User: How can a nanobody grip a site that mixes charged side chains, exposed backbone and hydrophobic patches? My target is a quercetin dioxygenase-like cupin family protein from Actinomycetes.

Target: MDKKSLTAVARQQLKLAATATSGRSSQTLYGGHTHSLRQTVIALTAGQSLAEHENPGEATLQVLTGTLTVISGVNEWKGSPGDLLVVPAARHSVKAIDDVVFLLTVAK

Starting nanobody: EVQLVESGGGLVQPGRSLTLSCAASGFTFEDSYSGWYRQAPGKQRELVAAILFRSTEYADSVKGRFTISRDNAKNSIYLQMNSLRPEDTALYYCAANGVSSATDYWGQGTQVTVSS

Modelled complex:
Amino acid sequence: MDKKSLTAVARQQLKLAATATSGRSSQTLYGGHTHSLRQTVIALTAGQSLAEHENPGEATLQVLTGTLTVISGVNEWKGSPGDLLVVPAARHSVKAIDDVVFLLTVAK
Amino acid sequence: EVQLVESGGGLVQPGRSLTLSCAASGFTFEDSYSGWYRQAPGKQRELVAAILFRSTEYADSVKGRFTISRDNAKNSIYLQMNSLRPEDTALYYCAANGVSSATDYWGQGTQVTVSS
């Protein structure tokens, strides 16, 4: 049985993001291109963002620490630690309000 | 239209090196989960290497020998394959998706054959 501490992974990814030129880091905990499920921990330093993507499938975003906004068109959804957000199918982006770590789950 | 185009495959002797390239159009690698997969005859497609931002992961069988990289200016990812072995013989595919997207894009594949 494989086990990962999301708390420990989040702490590690924040450190890596802080030293990265892009202010971003990630670790895929499960899956990839050949599994139906993918789970990735992503850290963004304040003000950093992810580029817009469409998601015709299903995805959720769980905020582990910090705060972020999911943006789609004129709509915004703020996320705080403990929140679970359903990722919109339409084009969307993610922006860090402060240093944030979140778990992204994608079902294909 | 999204296209991923692999190149750099070929026939090489054991112990030699190859560099595979994958260029994207209609898609940007910079904020994408992307990587290299391979499929040998009669086997399932397996992960070789993946990259997201600066984070990389490798199959155990290629750690220390293969290196994945991304050049954002050229919108391309690469696989440097050193110390090639006959068991590395396979069709190598480039794959990518937006980090929050369920849609995977795949290239056509490039053949790598390692033989004496």

Advisor: It has to cover greasy surface while finding partners for the polar groups it buries. All structures and outcomes here are model predictions, and experiments might disagree. Numbering is sequential along each chain, not by an antibody scheme.

User: Can I order V99I without losing binding?

Advisor: Yes, predicted binding holds steady. In CDR3, isoleucine keeps valine's contacts with target Arg38, Ile42 and Leu104. It also reaches Thr40 and Glu52, without evident benefit, so the start remains the baseline.

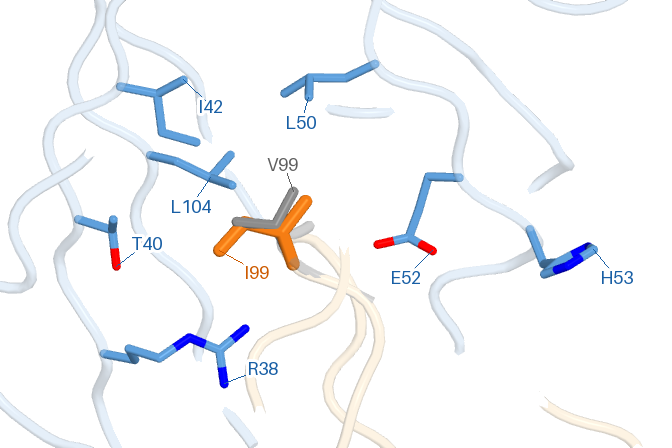
V99I near target Arg38, Ile42 and Leu104, with the old side chain gray, the new orange and target residues blue. The close-ups each come from a single predicted structure, whose polar contacts are dashed; the discussion ignores those that don't recur across predictions.

User: Does D31T push affinity up or down?

Advisor: Down, in the predictions. Asp31 in CDR1 forms a salt bridge with target Arg24 and hydrogen-bonds to the Ala51 backbone. The variant cannot be placed reliably, but losing the charge is a plausible cause.

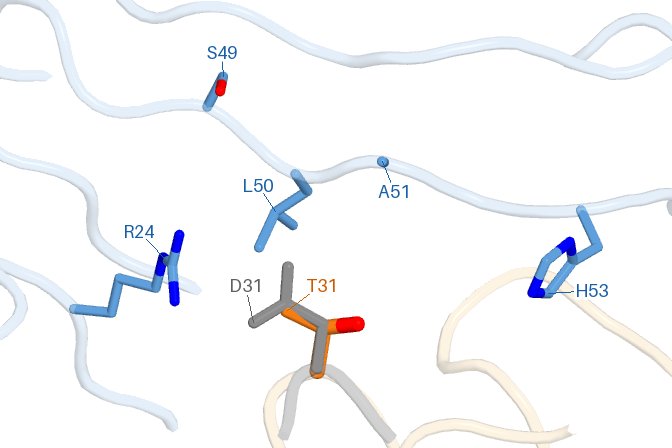
D31T near target Arg24 and Ala51.

User: Does L52M+N97S+V99I strengthen or weaken the complex?

Advisor: It greatly strengthens the modelled complex and becomes the baseline. In CDR2, Met52 loses leucine's backbone hydrogen bond to target Ser26 but extends to Thr40 and Ile42. Binder Ser97 keeps the bond to target Arg38 and drops that to His33, while Ile99 now rests against target Leu50. Flexible methionine may fill the site better, though no single change can take the credit.

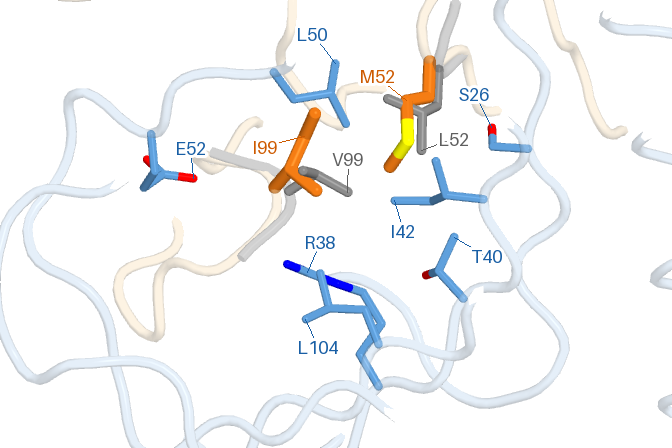
V99I and L52M near target Ser26, Thr40, Ile42 and Leu50.

User: Should I expect S34N+G35F to leave binding intact?

Advisor: No, predicted binding falls sharply. Both CDR1 positions lose their glancing contact with target His33, the binder shifts, and its Tyr33 lets go of target Gly32 and His33. There may be no room for the added bulk.

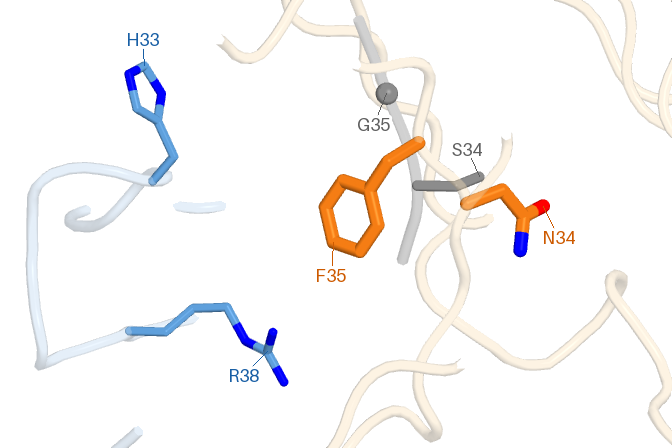
S34N+G35F near target His33 and Arg38.

User: Would E30D+S100T be worth keeping?

Advisor: Yes, computed binding improves, making this the baseline. Binder position 30 has no lasting contact either way. Thr100 in CDR3 keeps serine's contacts with target His92 and Leu104 but loses bonds to Glu52 and Gly57, while binder Asp31 regains its bond to target Ala51. These contacts don't clearly explain the gain.

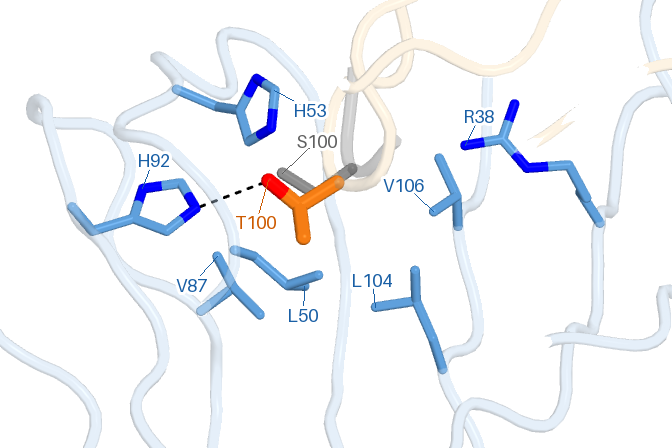
S100T near target His92 and Leu104.

User: Can I order G35S+A102L without worrying about binding?

Advisor: No, binding is predicted to drop. Binder Ser35 gains a hydrogen bond to target His33 as framework Tyr37 loses its own. In CDR3, Leu102 reaches target Val106 and Ala107 but gives up alanine's backbone bond to Asn55. The new contacts apparently don't repay those displaced.

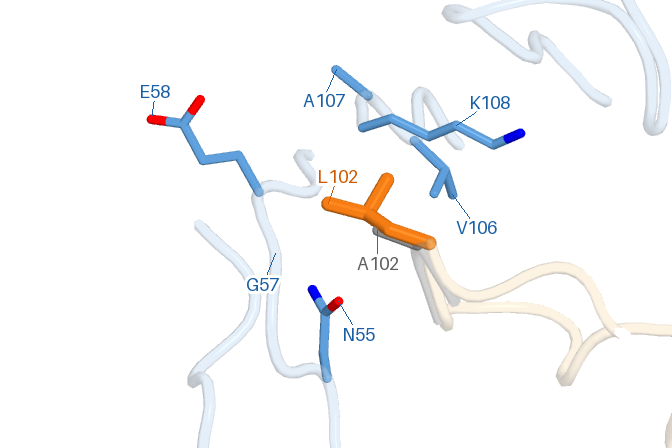
A102L near target Asn55, Val106 and Lys108.

User: Which way does F53K+S101L+D104Y move affinity?

Advisor: Far down, by prediction, with no dependable structure. In the baseline, Phe53 in CDR2 nestles among target Arg24, Ser25, Ser26, Ile42 and Leu50, Asp104 in CDR3 pairs with target Lys108, and Ser101 only skims the surface. Putting charge against a greasy patch and removing a salt bridge could both hurt.

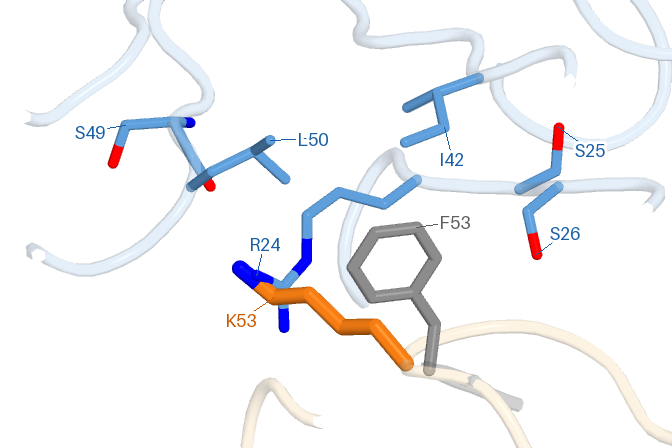
F53K laid onto the earlier pose, near target Arg24, Ile42 and Leu50.

User: Does S101Q strengthen or weaken the complex?

Advisor: Neither, in the model, so the baseline stands. Glutamine hydrogen-bonds to the backbone of target Glu54, which serine only brushes. Ordering a longer side chain may cancel that benefit.

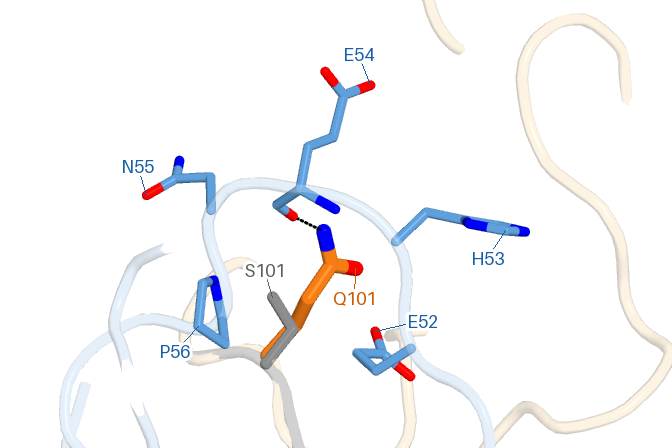
S101Q near target Glu54 and Asn55.

User: Will Y33P+S34V+R54L leave binding intact or change it?

Advisor: It changes predicted binding much for the worse, leaving the pose uncertain. Binder Tyr33 lies against target Gly32, His33 and Arg38, with a backbone bond to His33. Proline lacks both the aromatic ring and a backbone NH. That makes it the likeliest culprit, since binder Ser34 and Arg54 hardly engage the target.

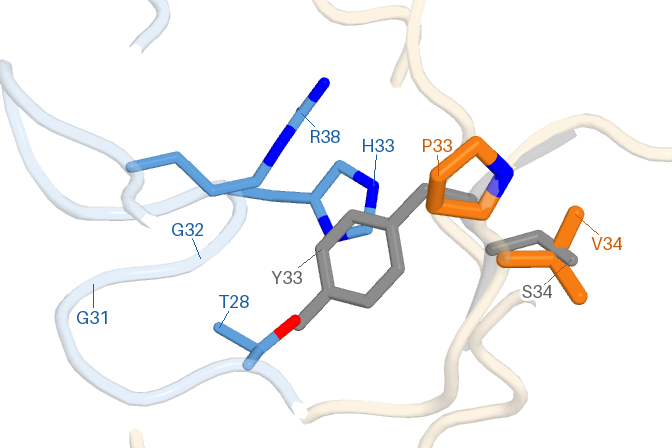
Y33P and S34V laid onto the earlier pose, near target Gly32, His33 and Arg38.

User: Is S55Y worth adopting?

Advisor: No, computed binding declines steeply. Ser55 in CDR2 hydrogen-bonds to the backbone of target Ser26. Tyrosine touches Ser26 and Gln27 but loses that bond, and binder Met52 leaves target Ile42. Despite new contacts elsewhere, a small hydroxyl seems to suit this strand better.

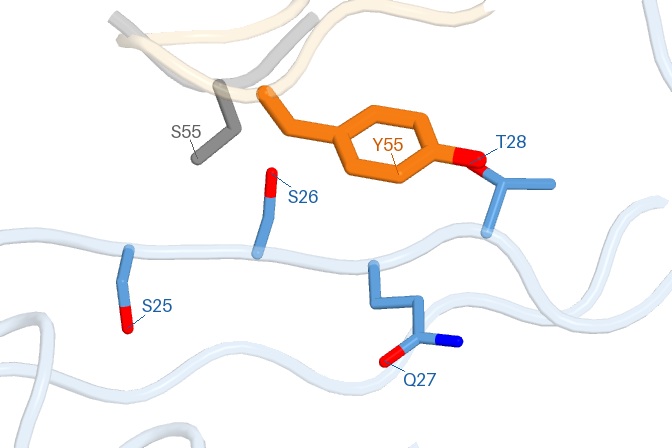
S55Y near target Ser26 and Gln27.

User: Can I safely order I99D+S101Y?

Advisor: No, a large loss of binding is predicted, and no trustworthy pose emerges. Aspartate would put a charge where binder Ile99 meets hydrophobic target Leu50, and tyrosine might crowd CDR3. Their effects can't be separated.

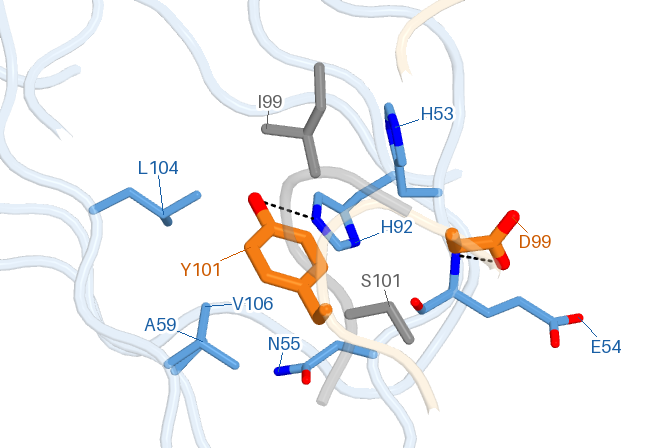
I99D+S101Y near target His53, Asn55 and Leu104.

User: What's your opinion of M52L+A102N: affinity up or down?

Advisor: Down, the model suggests. Binder Leu52 still touches target Ser26 but no longer Thr40 or Ile42. Binder Asn102 trades the bond to target Asn55 for one to the Ala107 backbone. This fits a preference for methionine's reach, though either change could be responsible.

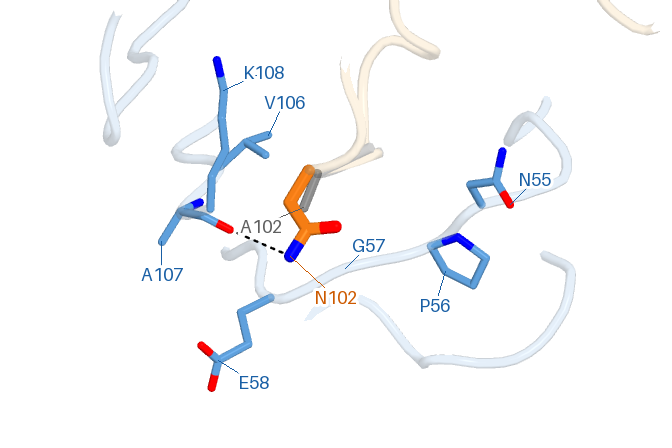
A102N near target Asn55, Ala107 and Lys108.

User: Does F53Y+E57Q+D104R make the complex stronger or weaker?

Advisor: Much weaker, as modelled, with no reliable placement. Arginine replaces the acidic partner of target Lys108 with a like charge, and tyrosine brings a hydroxyl toward target Ile42 and Leu50. Either could be costly, whereas binder Glu57 only grazes target Thr28.

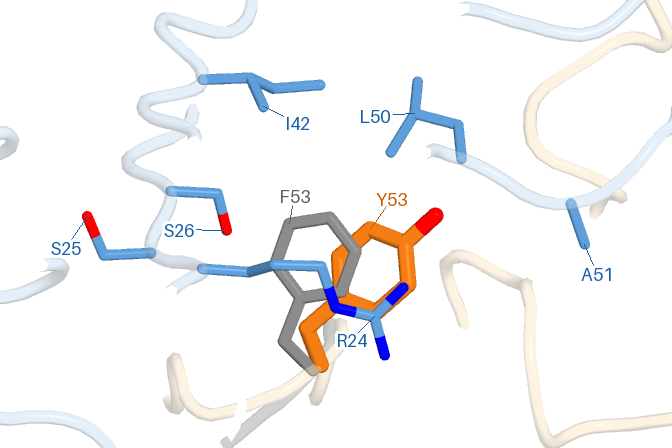
F53Y laid onto the earlier pose, near target Ile42 and Leu50.

User: Should I expect R54Q+T100Y+D104W to alter binding?

Advisor: Yes, predicted binding gets far worse. Binder Gln54 gains hydrogen bonds to target Thr21 and Ser22, and Tyr100 spreads onto target His53, Asn55 and Val87. But Trp104 forfeits the salt bridge to target Lys108, and binder Tyr33 loses its backbone bond to target His33. Those losses may outweigh the extra contacts.

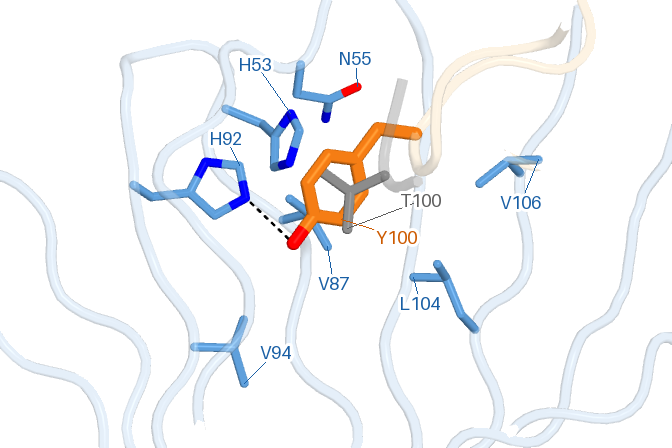
T100Y near target His53, Val87 and His92.

User: If R54E were adopted, would it be worth keeping?

Advisor: Yes, predicted binding improves, and it becomes the baseline. In CDR2, Arg54 scarcely reaches target Thr21, whereas glutamate hydrogen-bonds to target Ser22. A negative charge may also sit more comfortably near target Arg24.

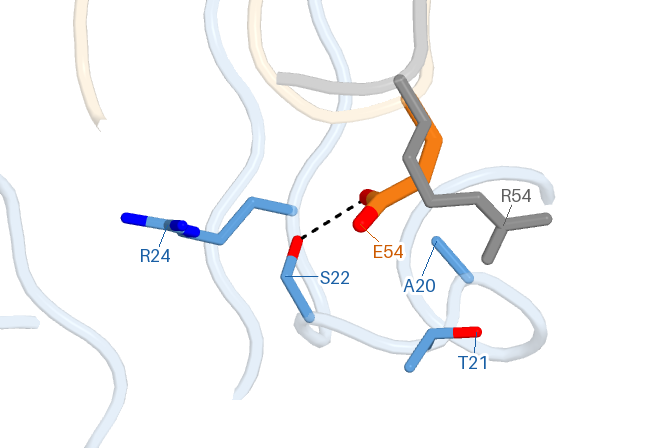
R54E near target Thr21, Ser22 and Arg24.

User: Can I order E54Y+S55A without sacrificing binding?

Advisor: No, binding is expected to drop heavily. The binder's hydrogen bonds to target Ser22 and the Ser26 backbone give way to faint contacts, probably loosening CDR2.

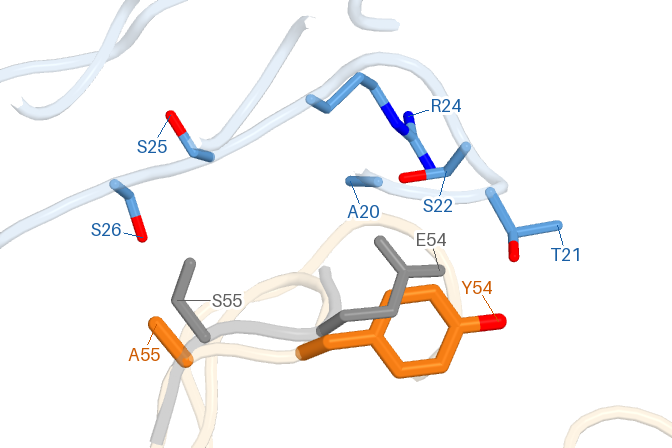
E54Y+S55A near target Ser22 and Ser26.

User: Which design comes out best overall?

Advisor: The one carrying E30D+L52M+R54E+N97S+V99I+S100T. It is predicted to bind far better than the start, with a confidently modelled interface.

Its sequence: EVQLVESGGGLVQPGRSLTLSCAASGFTFDDSYSGWYRQAPGKQRELVAAIMFESTEYADSVKGRFTISRDNAKNSIYLQMNSLRPEDTALYYCAASGITSATDYWGQGTQVTVSS

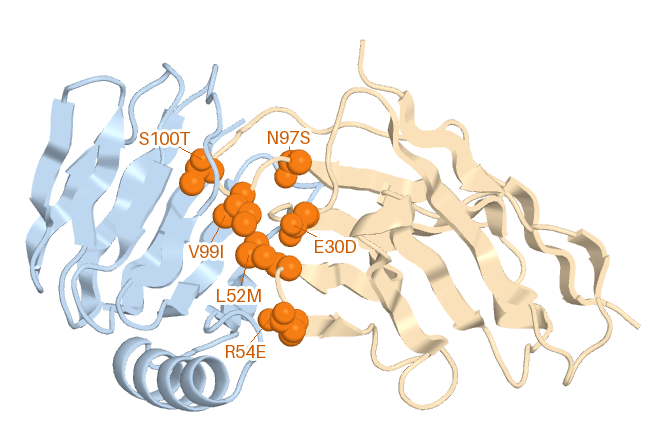
The final complex, with the target pale blue, the binder pale orange and side chains that differ from the start as orange spheres.

User: So what does this target want from a binder?

Advisor: The predictions favor hydrophobic Met52, Phe53 and Ile99 over the target's Ile42 and Leu50 patch, with acidic Asp31 and Asp104 facing target Arg24 and Lys108. The binder's aromatic Tyr33, Tyr37 and Trp106 surround target His33. Its Glu54, Ser55, Ser97 and Thr100 supply hydrogen bonds to target Ser22, Ser26, Arg38 and His92, respectively, while position 101 tolerates serine or glutamine.

They disfavor removing those acids, charging the hydrophobic residues, placing proline at binder position 33, or enlarging positions 35, 55 and 102. Of these warnings, only those for positions 31 and 55 rest on single changes, and the rest are inferred from combinations.